Side-chain recognition between an antibody Fv and an AhpD-family protein

The target is an alkylhydroperoxidase-like protein of the AhpD family from Thermodesulfobacteriota.

Target sequence: MAEKQIEIHKQIGENWGTYMKLMPEVGDLYDQFHGEVYKDGTVKAKEKRLMAIVGALVSGCRACMLYQTKEALNLGATVDEILETCAVAISLGGTMAAGEATHIMGFLKELGKID

Starting Fv, numbered sequentially along each chain: VH: EVQLQESGPSLVKPSQTLSLTCSVTGDSITKIQRSWIRKFPGNKLEYMGYISLLGSTDYHPSLKSRISITRDTSKNQYYLQLNSVTTEDTATYYCARYRLDYWGQGTSVTVSS VL: DIVLTQSPATLSVTPGDSVSLSCRASQSVDQKLHWYQQKSHESPRLLIKYVDVLESGIPSRFSGSGSGTDFTLSINSVETEDFGMYFCQQHYGGLTTFGGGTKLEIK

This is the structural model for those sequences.
Amino acid sequence: MAEKQIEIHKQIGENWGTYMKLMPEVGDLYDQFHGEVYKDGTVKAKEKRLMAIVGALVSGCRACMLYQTKEALNLGATVDEILETCAVAISLGGTMAAGEATHIMGFLKELGKID
Amino acid sequence: EVQLQESGPSLVKPSQTLSLTCSVTGDSITKIQRSWIRKFPGNKLEYMGYISLLGSTDYHPSLKSRISITRDTSKNQYYLQLNSVTTEDTATYYCARYRLDYWGQGTSVTVSS
Amino acid sequence: DIVLTQSPATLSVTPGDSVSLSCRASQSVDQKLHWYQQKSHESPRLLIKYVDVLESGIPSRFSGSGSGTDFTLSINSVETEDFGMYFCQQHYGGLTTFGGGTKLEIK
Repeated sequence: MAEKQIEIHKQIGENWGTYMKLMPEVGDLYDQFHGEVYKDGTVKAKEKRLMAIVGALVSGCRACMLYQTKEALNLGATVDEILETCAVAISLGGTMAAGEATHIMGFLKELGKID
Repeated sequence: EVQLQESGPSLVKPSQTLSLTCSVTGDSITKIQRSWIRKFPGNKLEYMGYISLLGSTDYHPSLKSRISITRDTSKNQYYLQLNSVTTEDTATYYCARYRLDYWGQGTSVTVSS
Repeated sequence: DIVLTQSPATLSVTPGDSVSLSCRASQSVDQKLHWYQQKSHESPRLLIKYVDVLESGIPSRFSGSGSGTDFTLSINSVETEDFGMYFCQQHYGGLTTFGGGTKLEIK
């Protein structure tokens, strides 16, 4: 059965919501921290999301790489910008990061961004 | 007990600057995000923006060119400044904290000549 | 911006009726959807947080449900103190936004 990255992204978001409901004080602190980190600053929000894709690929965080790719796209990141971002991650994480980047390729195909 | 109280003028002329104060007791304004919200005639709510626990701000896109939210931590107060008001800014203004679980009483502001 | 669309705009009922109020989001908000009540001359009051968790002190006749983009506030056996405005609110992404509100009024 083919693994759908869109469905994984959706399930992770719903399950994070479940955790937030069970641990609201922790969730509120996390959301406020997240907001401070990713808003426009000296580095713009789009570029912060691209940086986060690198970190996700190098660490092997599937939830992170799908979420951050979606957020980058929502901020107007192009496919070329995401591909170059993957290349930066591969330069740092080698074959492991290259393997993780295949999940982003699947996600982009499912979203209709690439063939 | 956490309390928030808005204060400021009830009447402002068009083209002037609306300035409001939120006085907070029972809680430090630097421990949680602080918000301004307004309710228009016709019962529509608009989230205007916030000042974060670190002092950074973010504003509703339609207000970005004329809004400023600031704070004075020594007085435990935070402020709304809205420049170049028009009659469309007539509303009840509220301060609230992050979860929007504590709201001030609201202050009614009319913009008219 | 995430748009929240509430329906109906006005709901006229008799005390004792059970009602449901709808809130639809323009994109998924991952359970970060909350409900407020505002009575005449009062500040908004948080009723339900995270779709279905009652805020402390809120009567059990209030409940929330839904997921993704479709959410419902239900009031089982409306009481006279329940009349007023009801708003949904999201804090999923960007700045928070509110729905346009539903007025619950006596028939």

All structures and effects described here are computed, with outcomes judged from interface scores rather than by experiment.

The first design changes H:Ser52 to Thr, L:Gln31 to Leu, L:Lys32 to Ile and L:Val53 to Phe (H: and L: mark the heavy and light chains; target residues have no prefix). H:Ser52 hydrogen-bonds to Glu36, L:Gln31 to Lys21 and the Glu14 backbone, L:Lys32 pairs with Asp31, and L:Val53 rests against Lys21. By the score, the design is far inferior to the starting Fv, which remains the reference. No reliable binding mode emerges, perhaps because hydrophobic groups leave charged target residues without partners.

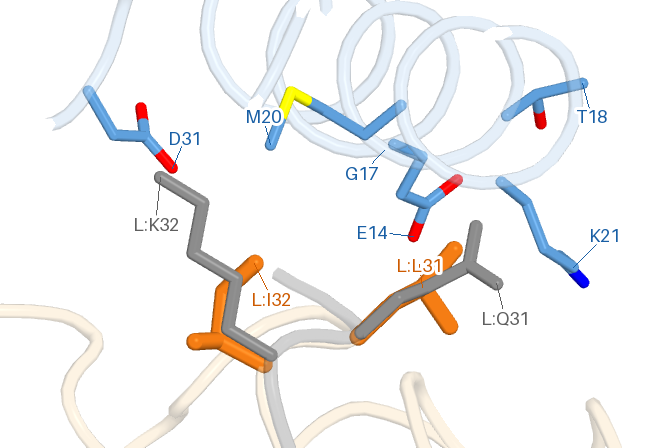
L:Gln31 to Leu and L:Lys32 to Ile, overlaid on the earlier pose near Glu14, Lys21 and Asp31, with old side chains gray, new ones orange and target residues blue. Each close-up shows one of several predicted models, with close polar atoms joined by dashes; the discussion ignores those that don't recur across predictions.

The next design changes H:Tyr50 to Phe, H:Tyr98 to Leu and L:Tyr50 to Pro. H:Tyr50 grazes Lys39, H:Tyr98 in CDR-H3 lies against Asp28 and Gln32, and L:Tyr50 contacts Met20 and hydrogen-bonds to Asp28. The modelled interaction gets much weaker. The placement is uncertain, but lost aromatic surface and a proline constraining CDR-L2 are plausible causes.

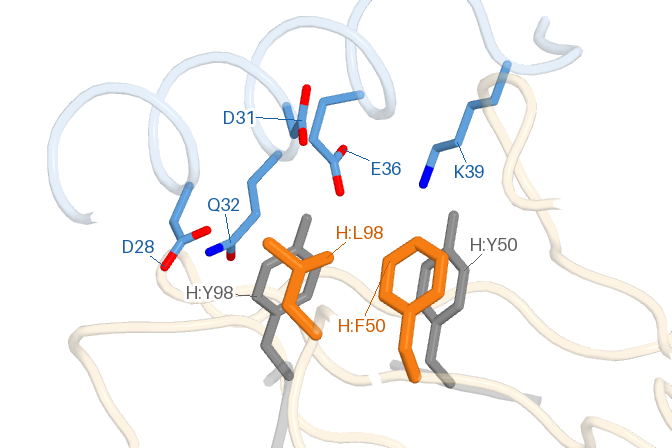
H:Tyr98 to Leu and H:Tyr50 to Phe, with Asp28, Gln32 and Lys39.

Another design takes H:Leu54, which leans on Glu36, to Phe, and L:Tyr50, the partner of Met20 and Asp28, to His. It is about level by the score and is not retained. H:Phe54 keeps the Glu36 contact, L:His50 lies against Lys21 instead, and the H:Thr57 backbone gains a hydrogen bond to Lys39. The tyrosine's bond to Asp28 thus seems dispensable, or its loss is offset.

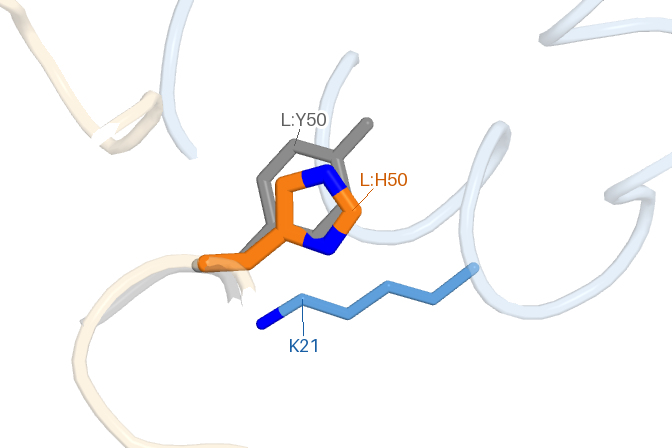
L:Tyr50 to His beside Lys21, with the old binder overlaid on the new pose.

H:Ile32 to Lys and H:Gln33 to Arg, both in CDR-H1, are next combined with L:Lys32 to Tyr. The isoleucine brushes Gln32, the glutamine makes a backbone hydrogen bond with it, and the lysine pairs with Asp31. This design is inferior by the score. It has no dependable pose, though the missing salt bridge or crowding near Gln32 could be responsible.

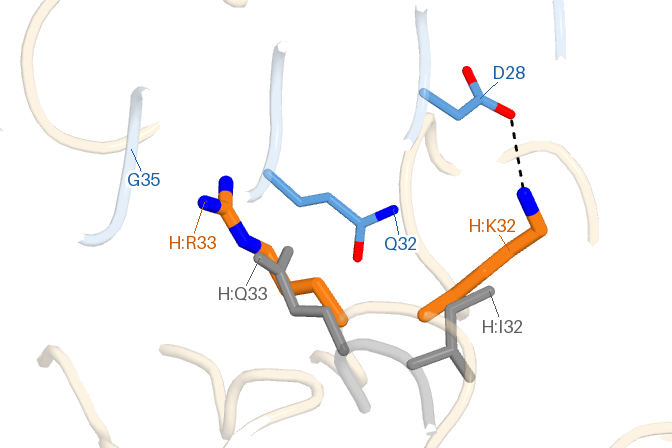
H:Gln33 to Arg and H:Ile32 to Lys, near Asp28, Gln32 and Gly35.

A further design changes both H:Ile32 and H:Gln33 to Tyr, H:Tyr50 to His and H:Ser56 to Gly. The first two adjoin Gln32, H:Tyr50 skims Lys39, and H:Ser56 hydrogen-bonds to Glu36 and Lys39. The modelled interaction weakens, and the complex is poorly defined. Glycine cannot replace the serine hydroxyl, and the rings may be too bulky beside the target helix.

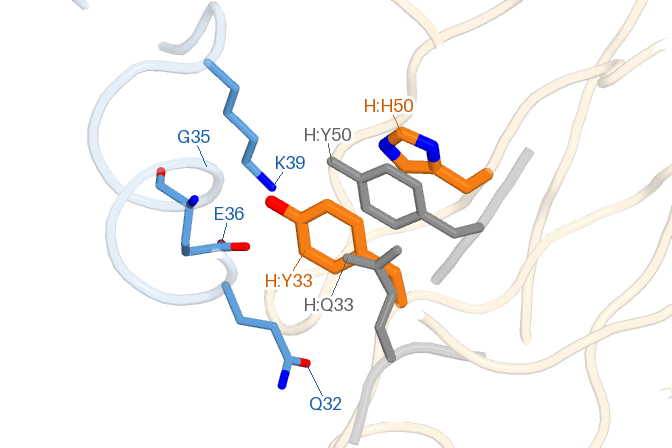
H:Gln33 to Tyr and H:Tyr50 to His, with Gln32, Glu36 and Lys39.

H:Tyr50 to Phe then returns with H:Ser52 to Asn, H:Leu53 to Val and H:Tyr98 to Arg. The old residues respectively graze Lys39, hydrogen-bond to Glu36, contact Gln32, and cover Asp28 and Gln32. By the score, the result is inferior. Without a trustworthy pose the cause is open, but an arginine offered to Asp28 does not rescue this combination.

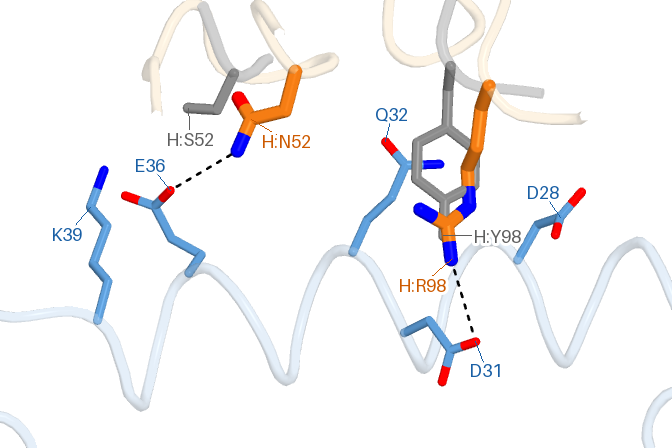
H:Tyr98 to Arg and H:Ser52 to Asn, near Asp28, Gln32 and Glu36.

The following design changes H:Arg99, which forms a salt bridge with Asp28, to Ser, and L:Asp30, at the fringe of Gly13, to Glu. The modelled interaction gets weaker, and no clear arrangement is found. The longer acid may approach Glu14 unfavorably, or serine may suit CDR-H3 poorly; the two effects cannot be separated.

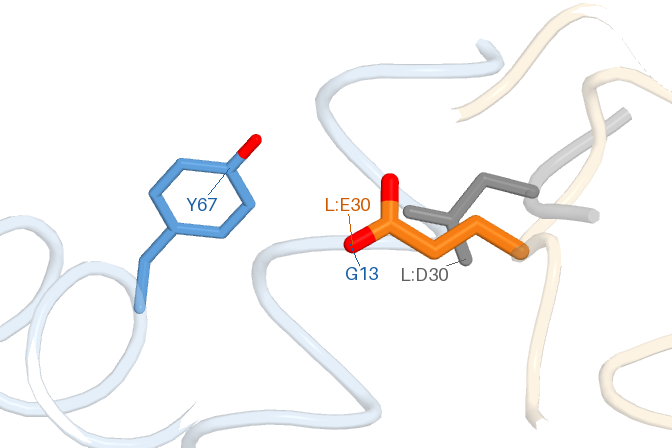
L:Asp30 to Glu, with Gly13 and Tyr67.

Next come H:Gln33 to Asn, at the backbone hydrogen bond with Gln32, and L:Gly94 to Gln, at a CDR-L3 position without lasting target contact. The design is superior by the score and becomes the reference. H:Asn33 keeps the bond and also nestles against Gln32, L:Gln94 hydrogen-bonds to the Gly35 backbone, and L:Tyr92 meets Tyr67. A shorter amide may fit more closely while the new glutamine reaches an unused backbone group.

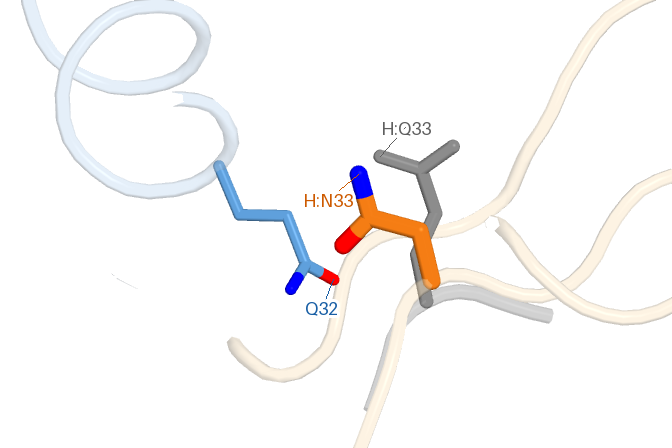
H:Gln33 to Asn beside Gln32.

On this reference, H:Ser52 goes to Leu, H:Leu54 to Asn, H:Tyr98 to Phe and L:Asp52 to Tyr. The first two engage Glu36, H:Tyr98 covers Asp28 and Gln32, and L:Asp52 pairs with Lys21. A much weaker modelled interaction results. The pose is unresolved, but removing polar partners of both Glu36 and Lys21 is probably costly.

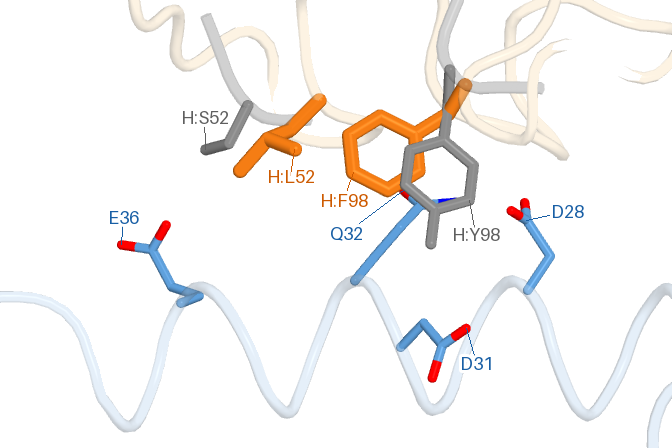
H:Tyr98 to Phe and H:Ser52 to Leu, with Asp28, Gln32 and Glu36.

The next design changes H:Ile32 to Thr, H:Leu54 to Ile and L:Gly93 to Tyr. The old residues respectively brush Gln32, lean on Glu36 and make no persistent contact. The modelled interaction gets much stronger, and this design becomes the reference. L:Tyr93 lies against Glu71 and hydrogen-bonds to it and Asn74, while the heavy-chain replacements keep their predecessors' contacts. L:Gln94 now bonds to the Asp31 backbone, L:Tyr50 bonds to Asp28 and L:Lys32 meets Met20, although L:Tyr92 leaves Tyr67. The tyrosine's reach to another helix is the likeliest source of the gain, but it is not tested alone.

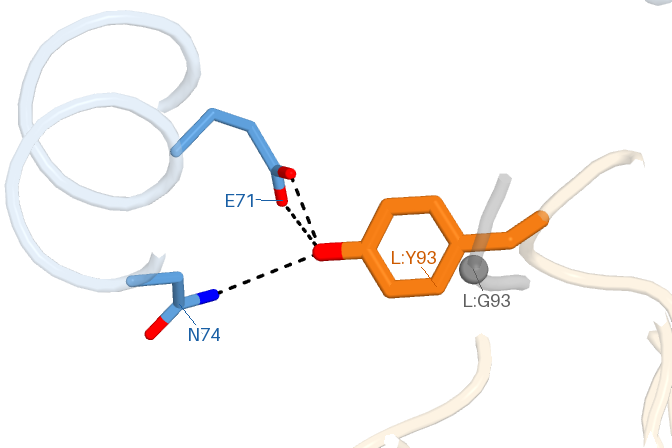
L:Gly93 to Tyr, with Glu71 and Asn74.

L:Val51 to Thr, at a position that does not engage the target, is then paired with L:Gln94 to Gly, at the bond to the Asp31 backbone. The design is far inferior by the score. Neither new residue holds a contact, and although L:Tyr93 reaches Leu75, packing against Glu36, Gly13 and Gly17 is lost. The glutamine may anchor the whole pose, though an indirect effect of the threonine is possible.

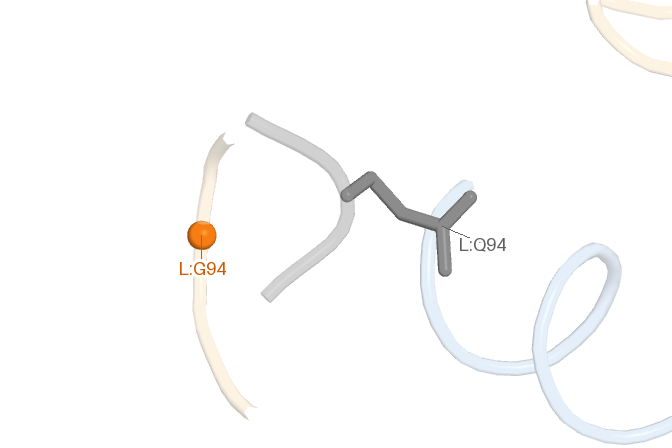
L:Gln94 to Gly, with the old binder overlaid on the new pose and no target residue near enough to draw.

Another design changes H:Ser52 to Glu, H:Leu53 to Pro and L:Val53 to Asn. The serine hydrogen-bonds to Glu36, the leucine contacts Gln32, and the valine rests against Lys21. The modelled interaction weakens sharply, with no credible pose. Glutamate would be expected to repel Glu36, and proline may distort CDR-H2.

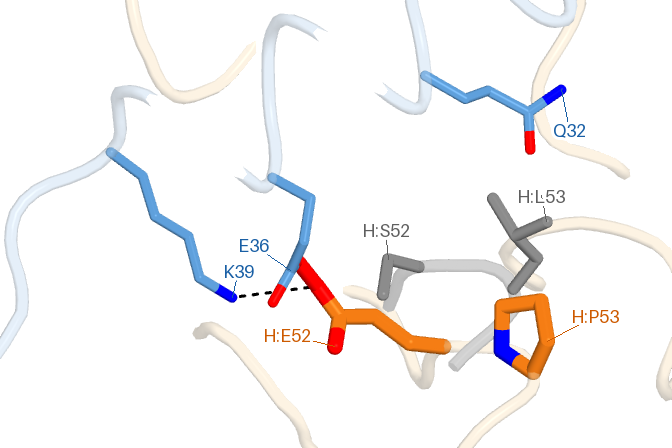
H:Ser52 to Glu and H:Leu53 to Pro, near Gln32, Glu36 and Lys39.

H:Asn33 to Thr, L:Asp30 to Val and L:Tyr93 to Asn follow, at residues engaging Gln32, Gly13, and Glu71 with Asn74, respectively. By the score, this design is far inferior. H:Thr33 still bonds to Gln32 and L:Val30 still meets Gly13, but L:Asn93 makes no lasting contact, and L:Gln94 trades its Asp31 bond for packing against Gly35. Asparagine is probably too short to stand in for the tyrosine.

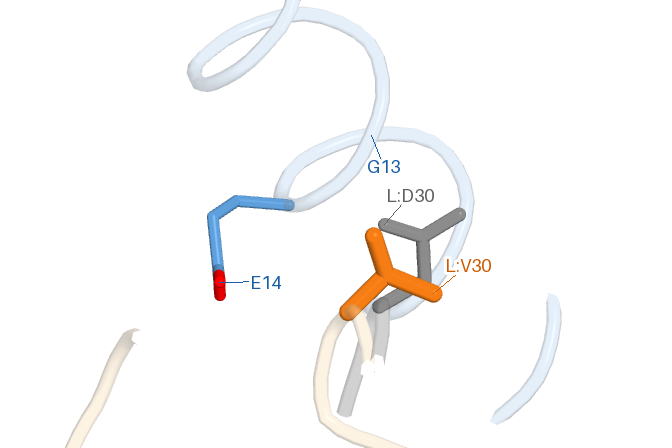
L:Asp30 to Val, with Gly13 and Glu14.

The next substitutions are H:Thr57 to Asp, at the edge of Lys39, and L:Asp30 to Asn, against Gly13. The modelled interaction is essentially unchanged, so the reference stays. H:Asp57 makes a backbone hydrogen bond with Lys39 but no salt bridge, L:Asn30 keeps the Gly13 contact, and L:Tyr50 loses its bond to Asp28. These small changes may cancel.

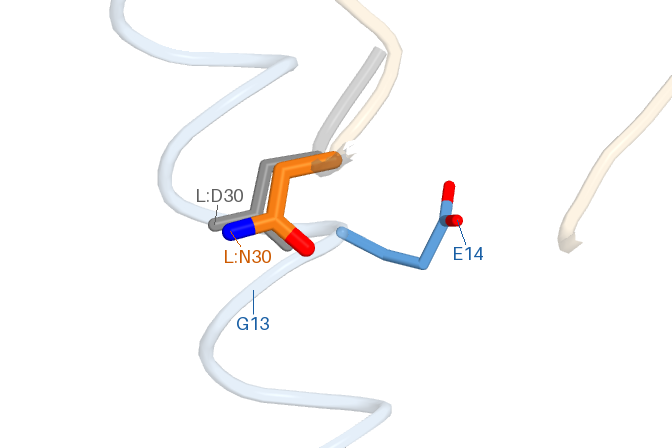
L:Asp30 to Asn, with Gly13 and Glu14.

A further design changes H:Arg99 to Pro, L:Gln31 to Met, L:His91 to Gln and L:Thr96 to Ala. The arginine pairs with Asp28, the glutamine contacts Gly17 and hydrogen-bonds to Glu14, Thr18 and Lys21, and the other two have no regular target partner. The design is superior by the score and becomes the reference. H:Pro99 only grazes Asp28, L:Met31 lies along Glu14 and Gly17, and L:Gln91 and L:Ala96 remain uninvolved. Framework L:Ser67 now bonds to Glu14 and L:Tyr92 rests against Tyr67 and Glu71, while L:Lys32 leaves Met20. Flexible methionine may suit the flat helix surface at Gly17, and proline may stiffen CDR-H3, but no substitution can be credited individually. The Asp28 salt bridge is evidently not essential here.

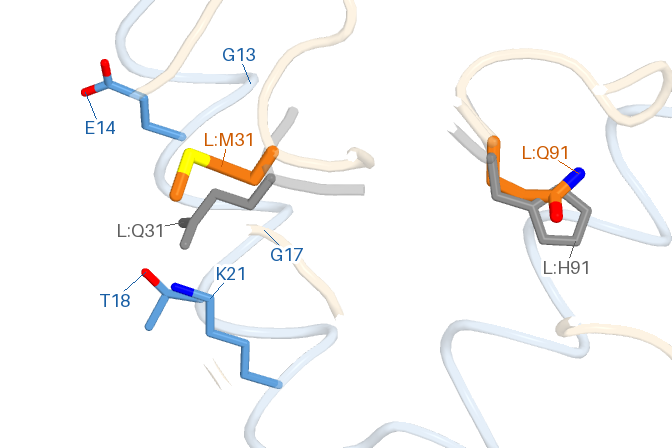
L:Gln31 to Met and L:His91 to Gln, with Glu14, Gly17, Thr18 and Lys21.

This last design is the best overall, far superior to the start by the score, and its interface is predicted with confidence. It carries H:Thr32, H:Asn33, H:Ile54, H:Pro99, L:Met31, L:Gln91, L:Tyr93, L:Gln94 and L:Ala96.

Final Fv: VH: EVQLQESGPSLVKPSQTLSLTCSVTGDSITKTNRSWIRKFPGNKLEYMGYISLIGSTDYHPSLKSRISITRDTSKNQYYLQLNSVTTEDTATYYCARYPLDYWGQGTSVTVSS VL: DIVLTQSPATLSVTPGDSVSLSCRASQSVDMKLHWYQQKSHESPRLLIKYVDVLESGIPSRFSGSGSGTDFTLSINSVETEDFGMYFCQQQYYQLATFGGGTKLEIK

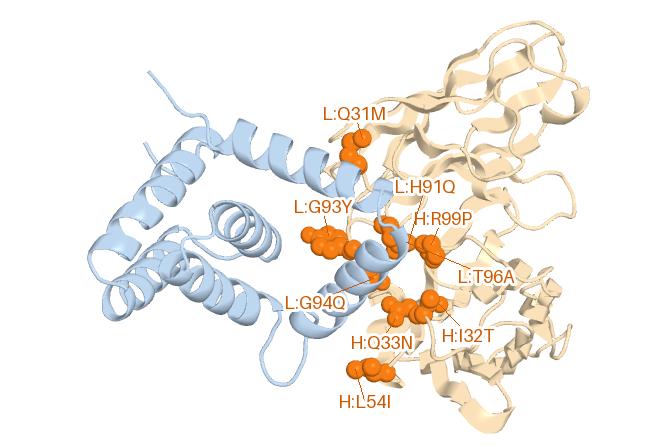
The final complex, with the target pale blue, the binder pale orange and side chains that differ from the start as orange spheres.

The predictions favor a CDR-L3 with long, hydrogen-bonding side chains: tyrosines at L:92 and L:93 against Tyr67 and Glu71, and glutamine at L:94 reaching the Asp31 backbone. They also favor small hydroxyls at H:52 and H:56 for Glu36 and Lys39, a hydrophobic residue at H:54, a compact amide at H:33 for Gln32, and tyrosine at H:98 over Asp28 and Gln32. L:Lys32 and L:Asp52 supply complementary charges for Asp31 and Lys21, and methionine at L:31 is accommodated over Gly17. Designs fare worse when they shorten L:93 or L:94, enlarge H:33 or H:52, replace H:Tyr98, or remove either light-chain salt bridge. Because substitutions always come in groups, these preferences remain inferences about individual positions.